The target, a pyridoxamine 5'-phosphate oxidase N-terminal domain-containing protein from the Parcubacteria group: MDQSIIDQIIKAEARALASVGPHGVNVVPVSVVSVQNNQIHLYNFFMGKTVENFLAEPLVALACWKGLEGIQIKATAAYIEDGELFDAAKTEMLVRFPDRTLSGVIVLTPTHVYDISADKARAGKVIV

The starting design, a 64-residue minibinder: GEEDFDFFDFNLDDADEDSPEYKEFYKAVAAQMAAASKNGGYDPENVPYFLRILKNIAKDLKKQ

Predicted structure:
Amino acid sequence: MDQSIIDQIIKAEARALASVGPHGVNVVPVSVVSVQNNQIHLYNFFMGKTVENFLAEPLVALACWKGLEGIQIKATAAYIEDGELFDAAKTEMLVRFPDRTLSGVIVLTPTHVYDISADKARAGKVIV
Amino acid sequence: GEEDFDFFDFNLDDADEDSPEYKEFYKAVAAQMAAASKNGGYDPENVPYFLRILKNIAKDLKKQ
């Protein structure tokens, strides 16, 4: 994954995760993110319907936006709620957010990246 | 992109600004942008822009 894409994910002013599944289309805000091994890690504190959606239909979209510039990342989602990765994330999140309970880690494997900047003529497909 | 898709699950163009779903999502996005731009760069007019982009993303996701 290009460093410029990683930077747009990490430094975004706003992020949202879109999913489709048993609950229809659901869109939720995402404030906490990390990038490891060309995968995007999201931390589930409050999601229910979104998790049920991607467990049924794993293709999701993550939007990352700053000013008038943004990207859409199409990805397949996996959900991790035990084991070493989860335990480490739970410990870290408890330090950073002591009043939240981590339910799971959402691991996104990108398949495509699109430019979604305000200039609609530039909206296009970027292969990750 | 430019094609008009039938999106209705989260209708941002018809913006019922009194709906609880719109208000909660708007508030969440605005809070993210405000927190991220502590040293400048936050423009509240960018929130409607981003919400419109999310509508297009949802349409595209339904196509796949």

The site on the target lay mostly on strands, which offered nonpolar side chains such as V25, V27, P29 and W65 alongside the charged E13 and K74. Loops contributed S31, F46, L68, R100 and I116, and a helix supplied K49 and T50.

Every structure and effect described here was computed, with outcomes drawn from comparing predicted interfaces, and nothing was measured. Each mutant was made from the best design so far, called the parent sequence, and judged against it. Replacements always refer to the binder.

## Mutant 1: D9E and L61E

D9E lengthened an acidic loop residue, and L61E put a charge on helix 2. The starting design could not be reliably placed on the target, so neither old residue had known partners. The predicted effect on binding was unfavorable. The mutant had no reliable placement either, leaving no contacts to explain the loss or assign it to one replacement.

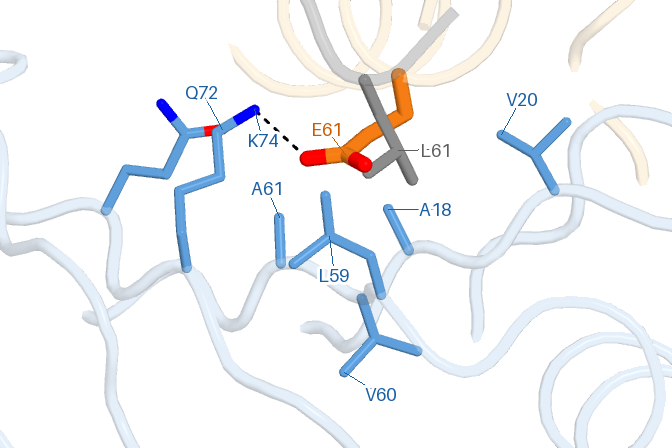
L61E near target A18, L59, A61 and K74, with the old side chain gray, the new one orange and target residues blue. Only one of the repeated predictions is pictured each time, with dashes for its possible hydrogen bonds; the description keeps to bonds found in a majority of the models.

## Mutant 2: Q32Y

On helix 1, Q32, whose contacts were unknown, became a bulkier, aromatic tyrosine. Introduced into this binder, Q32Y was a setback for predicted binding. The binder's position stayed uncertain, so no structural cause could be given.

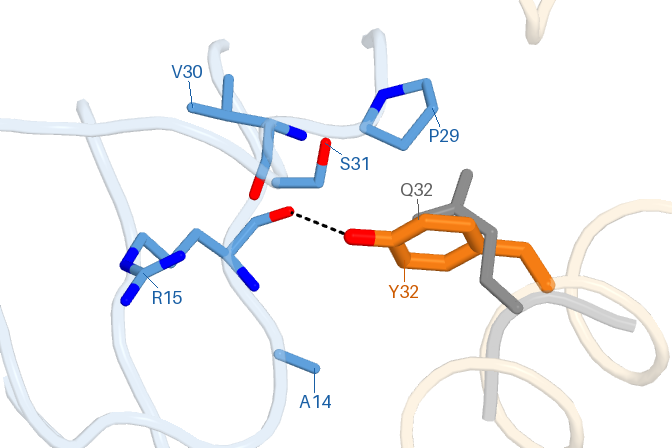
Q32Y near target A14, R15, P29 and S31, with the old binder overlaid on the new pose.

## Mutant 3: Y49G

Y49G removed the whole side chain from a helix 2 residue with no established partner. The computed verdict was a loss. No dependable contacts emerged, but glycine tends to destabilize helices, and either that or the missing ring may have mattered.

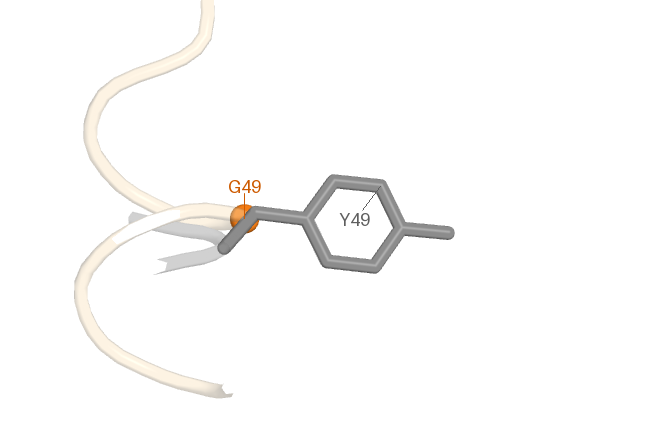
Y49G, with the old binder overlaid on the new pose and no target residue near enough to draw.

## Mutant 4: L61S

L61, still without assignable contacts, was exchanged for a small, polar serine. Placed in the parent sequence, L61S seemed unfavorable to modelled binding. The complex remained ill defined, though the losses in both mutants with a polar residue here suggested a preference for a hydrophobic one.

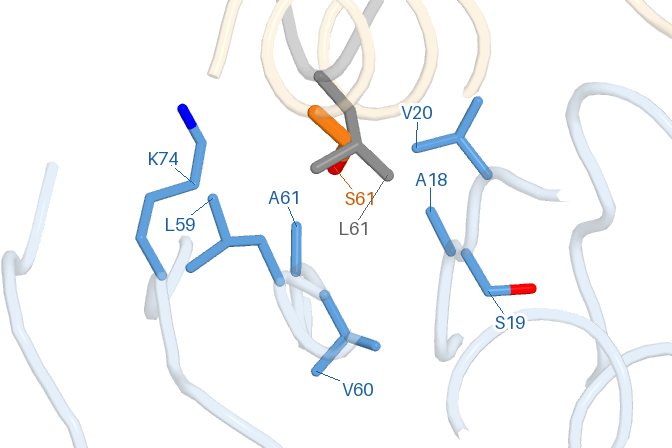
L61S beside target A18, S19, L59, V60 and A61.

## Mutant 5: M33Q

M33 on helix 1, also without known partners, became glutamine, which is similar in length but polar. The prediction showed essentially no effect on binding, and the parent sequence was retained. With neither design convincingly docked, the tie said little about what this position needed.

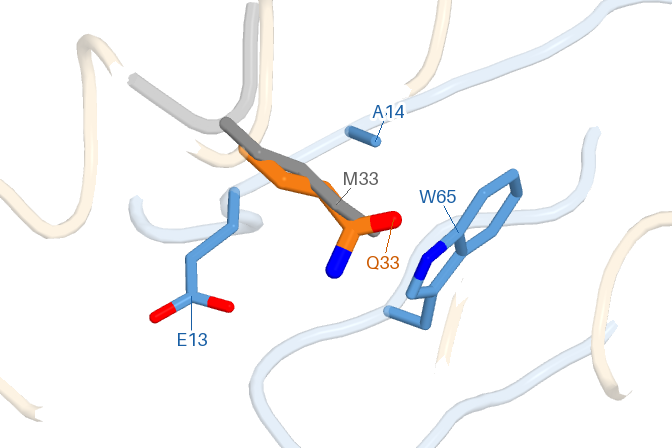
M33Q near target E13, A14 and W65.

## Mutant 6: M33R

The same methionine was replaced by a long, positively charged arginine. In this binder, M33R was a roughly neutral change for predicted binding and was not kept. The added charge did not settle the binder into any trustworthy position.

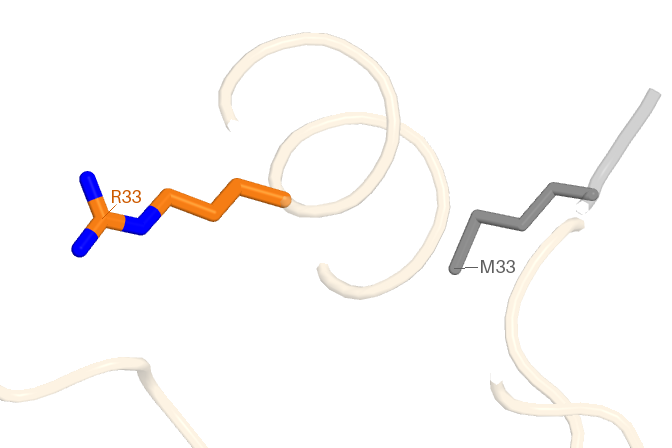
M33R, with the old binder superimposed on the new pose and no target residue within drawing range.

## Mutant 7: F50M and K62R

Two helix 2 residues without defined contacts changed together: F50M traded a ring for a flexible nonpolar chain, and K62R preserved a positive charge. The computed verdict was about neutral, so the parent sequence stood. This mutant could nevertheless be placed, with M50 against target W65 and R62 against target V25. Those contacts did not explain why it fared no better.

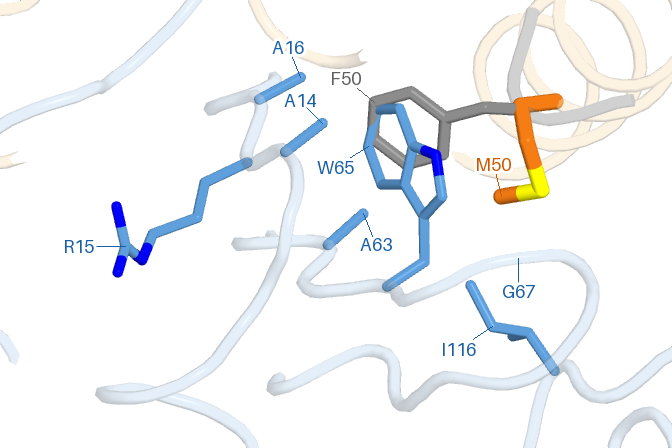
F50M among target A16, A63, W65 and I116.

## Mutant 8: F7L, D9Y and D60T

F7L and D9Y altered the loop before helix 1, while D60T removed a charge from helix 2. None of the old residues had a known partner. Together, the replacements appeared unfavorable to predicted binding. The mutant lacked a credible binding mode, and the three effects could not be separated.

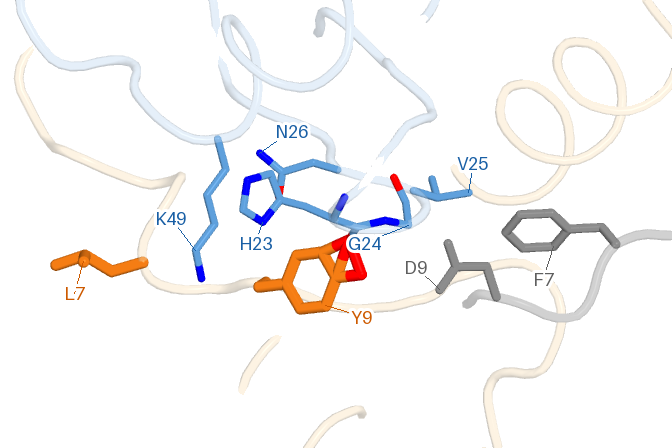
D9Y and F7L near target H23, V25, N26 and K49, with the old binder overlaid on the new pose.

## Mutant 9: Q32K and Q64W

Two glutamines with undetermined contacts were replaced, Q32 on helix 1 by lysine and the terminal Q64 by tryptophan. The expected effect on binding was unfavorable, and no reliable contacts were available to say why. The starting design remained the parent sequence.

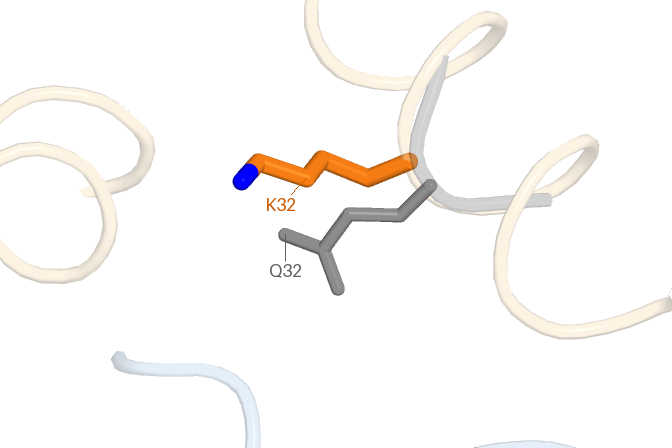
Q32K, with the old binder superimposed on the new pose and no target residue close enough to show.

## Mutant 10: D9E and N46A

D9E added a methylene to the loop aspartate, and N46A put alanine on helix 2. Neither old residue had assignable contacts. Introduced into this binder, the pair was a large improvement for predicted binding, and the mutant became the parent sequence.

The binder now had a defined position. E9 lay against target V28, M47 and K49, and hydrogen-bonded to the backbone of target G48, K49 and T50 and to the T50 side chain. A46 only grazed target W65, G67 and L68. Backbone NH groups at the start of a helix suit a carboxylate, and glutamate plausibly reached them better than aspartate, while alanine may have steadied helix 2. Neither replacement was tested alone, however, and D9E had not been enough when paired with L61E.

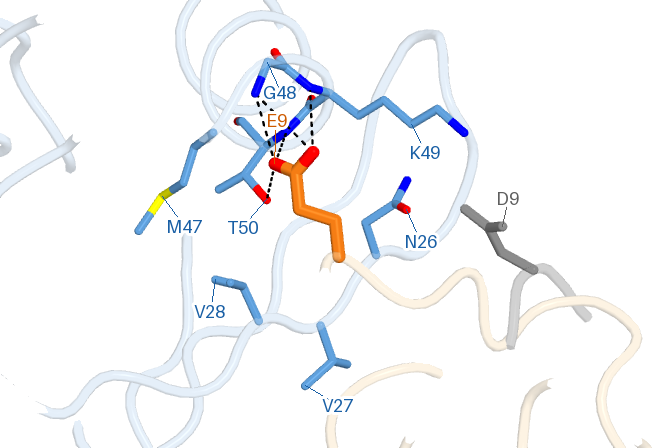
D9E beside target V28, M47, G48, K49 and T50, with the old binder overlaid on the new pose.

## Mutant 11: D13V

The binder's loop residue D13, which rested on target G24 and V25 and hydrogen-bonded to the V25 backbone, became valine. The computed verdict was a gain, and D13V was carried forward.

V13 packed against target V25 without that hydrogen bond, suggesting that a nonpolar partner suited this spot. Elsewhere, binder F10 gained a backbone hydrogen bond to target N26, binder L54 met target V27, and binder L61 met target A61. These may have helped offset the loss of F10 packing on target P29 and of hydrogen bonds from binder N11 and L12 to the target backbone.

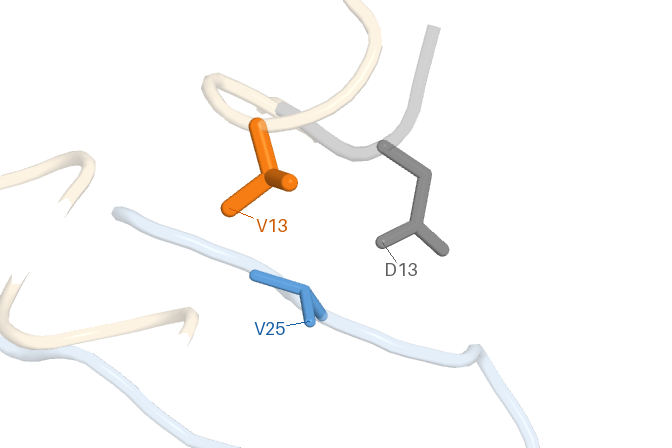
D13V next to target V25, with the old binder superimposed on the new pose.

## Mutant 12: M33Q

M33Q was tried again, now in a parent sequence where methionine sat against target E13, A14 and W65. Here it seemed strongly unfavorable to modelled binding.

Q33 still touched target E13 and A14 and made hydrogen bonds to E13 and W65, but no longer packed on the tryptophan. Binder F25 gained target V28, while F7 lost target F46 and E9 lost target V28 and M47. The hydrogen bonds probably could not repay the cost of burying an amide and giving up nonpolar contact. The earlier ties for glutamine and arginine may have reflected a binder with no settled interface to damage.

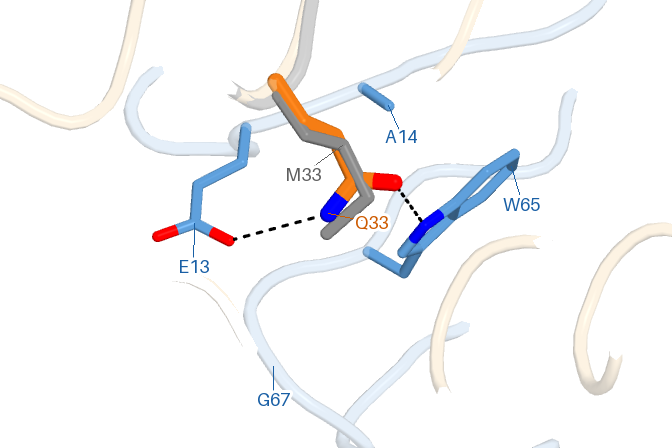
M33Q among target E13, A14, W65 and G67.

## Mutant 13: F10S and F50K

Two phenylalanines became serine and lysine. In the loop, F10 had used its backbone to hydrogen-bond with target N26 and V27; on helix 2, F50 had nestled against target W65, L68, G70 and I116. The predicted effect was strongly unfavorable, and the binder could no longer be placed with confidence. A lysine in that hydrophobic patch was a likely cause, since nonpolar methionine had been tolerated in an earlier background, but F10S could also have contributed.

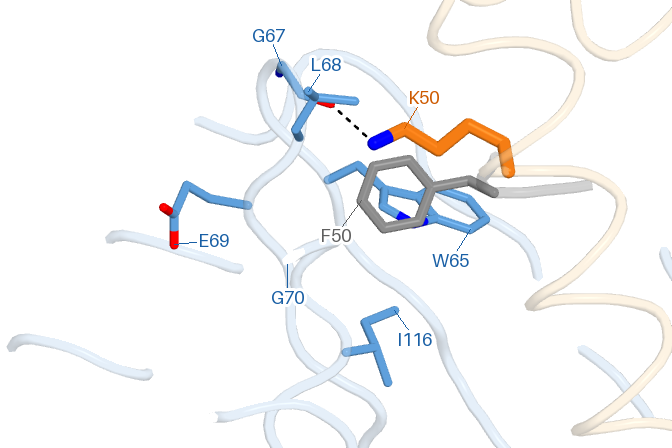
F50K beside target W65, L68, G70 and I116.

## Mutant 14: F7Y

F7Y added a hydroxyl to a loop residue whose ring leaned on target F46. In this binder it was an improvement for predicted binding, and it joined the parent sequence. Y7 kept the same aromatic contact and showed no new hydrogen bond, so the contacts did not explain the gain.

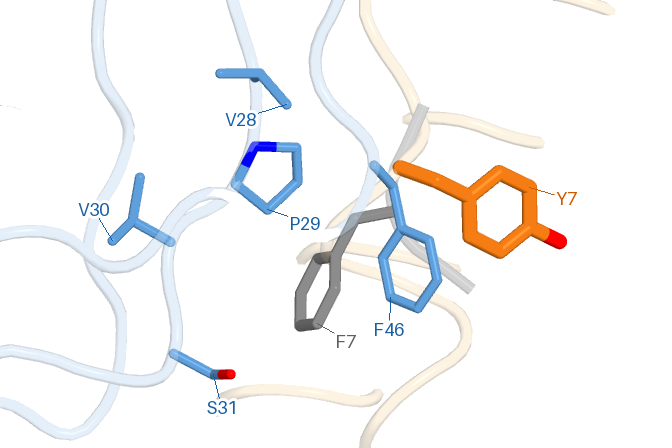
F7Y near target F46, V28, P29, V30 and S31.

## Mutant 15: F8K, V13S and M33Q

Three hydrophobic residues became polar or charged. F8 had only brushed target V27, V28 and P29, V13 had packed against target V25, and M33 had lain on target E13 and W65. The computed verdict was a large loss.

K8 remained marginal, S13 scarcely reached target V25, and Q33 again exchanged packing on target W65 for a hydrogen bond. New contacts from binder F10 to target P29 and binder A58 to target V25 did not compensate. Given mutant 12, M33Q probably contributed, though its share was not isolated.

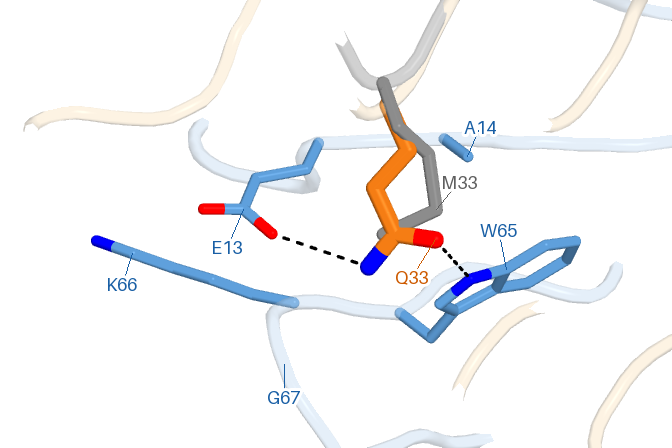
M33Q with target E13, A14, W65 and K66.

## Mutant 16: V13S

V13S alone put serine in place of the valine that rested on target V25. Placed in the parent sequence, it appeared unfavorable to predicted binding. S13 made only glancing contact with V25, and although binder A58 reached that residue, binder D6 lost its packing on target S31. Valine had now outperformed both aspartate and serine, which supported a need for nonpolar contact here.

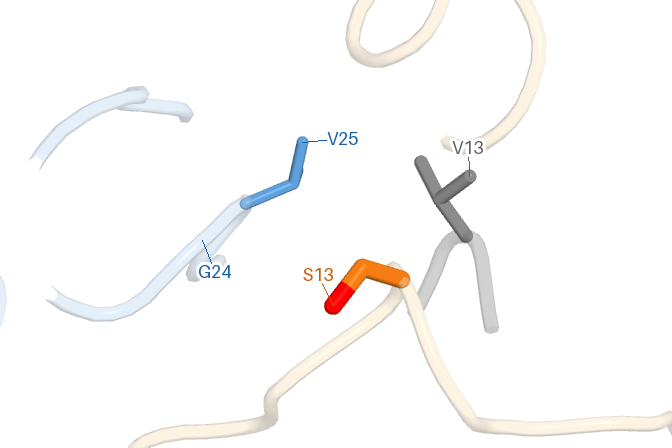
V13S near target G24 and V25, with the old binder overlaid on the new pose.

## Mutant 17: N11D, V29I and Y42P

N11D and Y42P changed loop residues at the fringe of the interface: N11 had skimmed target V25 and N26, and Y42 target E13. V29I enlarged a helix 1 residue that packed against target W65. The predicted effect on binding was favorable, and all three were kept.

I29 stayed on target W65, D11 just brushed target V25, and P42 had no consistent partner. Binder D4 gained contact with target R100, while binder Q32 lost a hydrogen bond to the target R15 backbone, and binder F50 and L61 lost target G70 and K74, respectively. Isoleucine may have covered the tryptophan better, or proline stiffened its loop, but no single replacement could be credited.

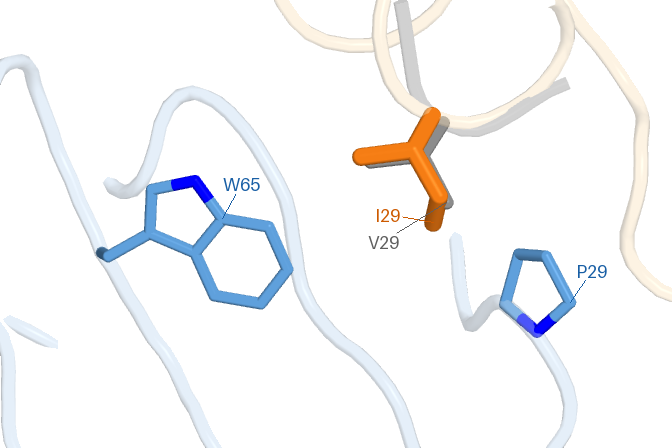
V29I beside target P29 and W65.

## The resulting design

Mutant 17 was the best design overall, with a confidently modelled interface and far better predicted binding than the start. It carried F7Y, D9E, N11D, D13V, V29I, Y42P and N46A.

Its sequence: GEEDFDYFEFDLVDADEDSPEYKEFYKAIAAQMAAASKNGGPDPEAVPYFLRILKNIAKDLKKQ

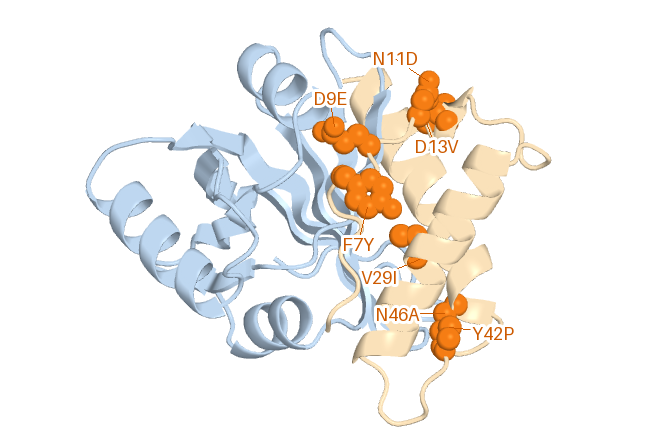
The whole final complex, with the target pale blue, the binder pale orange and side chains that differ from the start as orange spheres.

## What the predictions favored

In the binder's first loop, the predictions favored a glutamate at position 9 to meet the backbone of target G48 to T50, a benefit seen only together with alanine at 46. They also favored tyrosine at 7 against target F46 and a nonpolar valine at 13 against target V25. The backbone of binder F10 paired with target V27, while binder D4 formed a salt bridge with target R100 and D6 hydrogen-bonded to target S31, although neither aspartate was varied.

On the helices, they favored hydrophobic side chains around target W65, supplied by binder I29, M33, F50 and L54. Tyrosine at 49 packed along target I116 to A118 and hydrogen-bonded to the backbone there, and leucine at 61 covered the patch around target A18, L59 and A61.

The changes to avoid were glycine at binder position 49, tyrosine at 32, and polar or charged residues at 13, 33, 61 and probably 50. At positions 13 and 33, the predictions preferred nonpolar packing even when a polar side chain offered a hydrogen bond.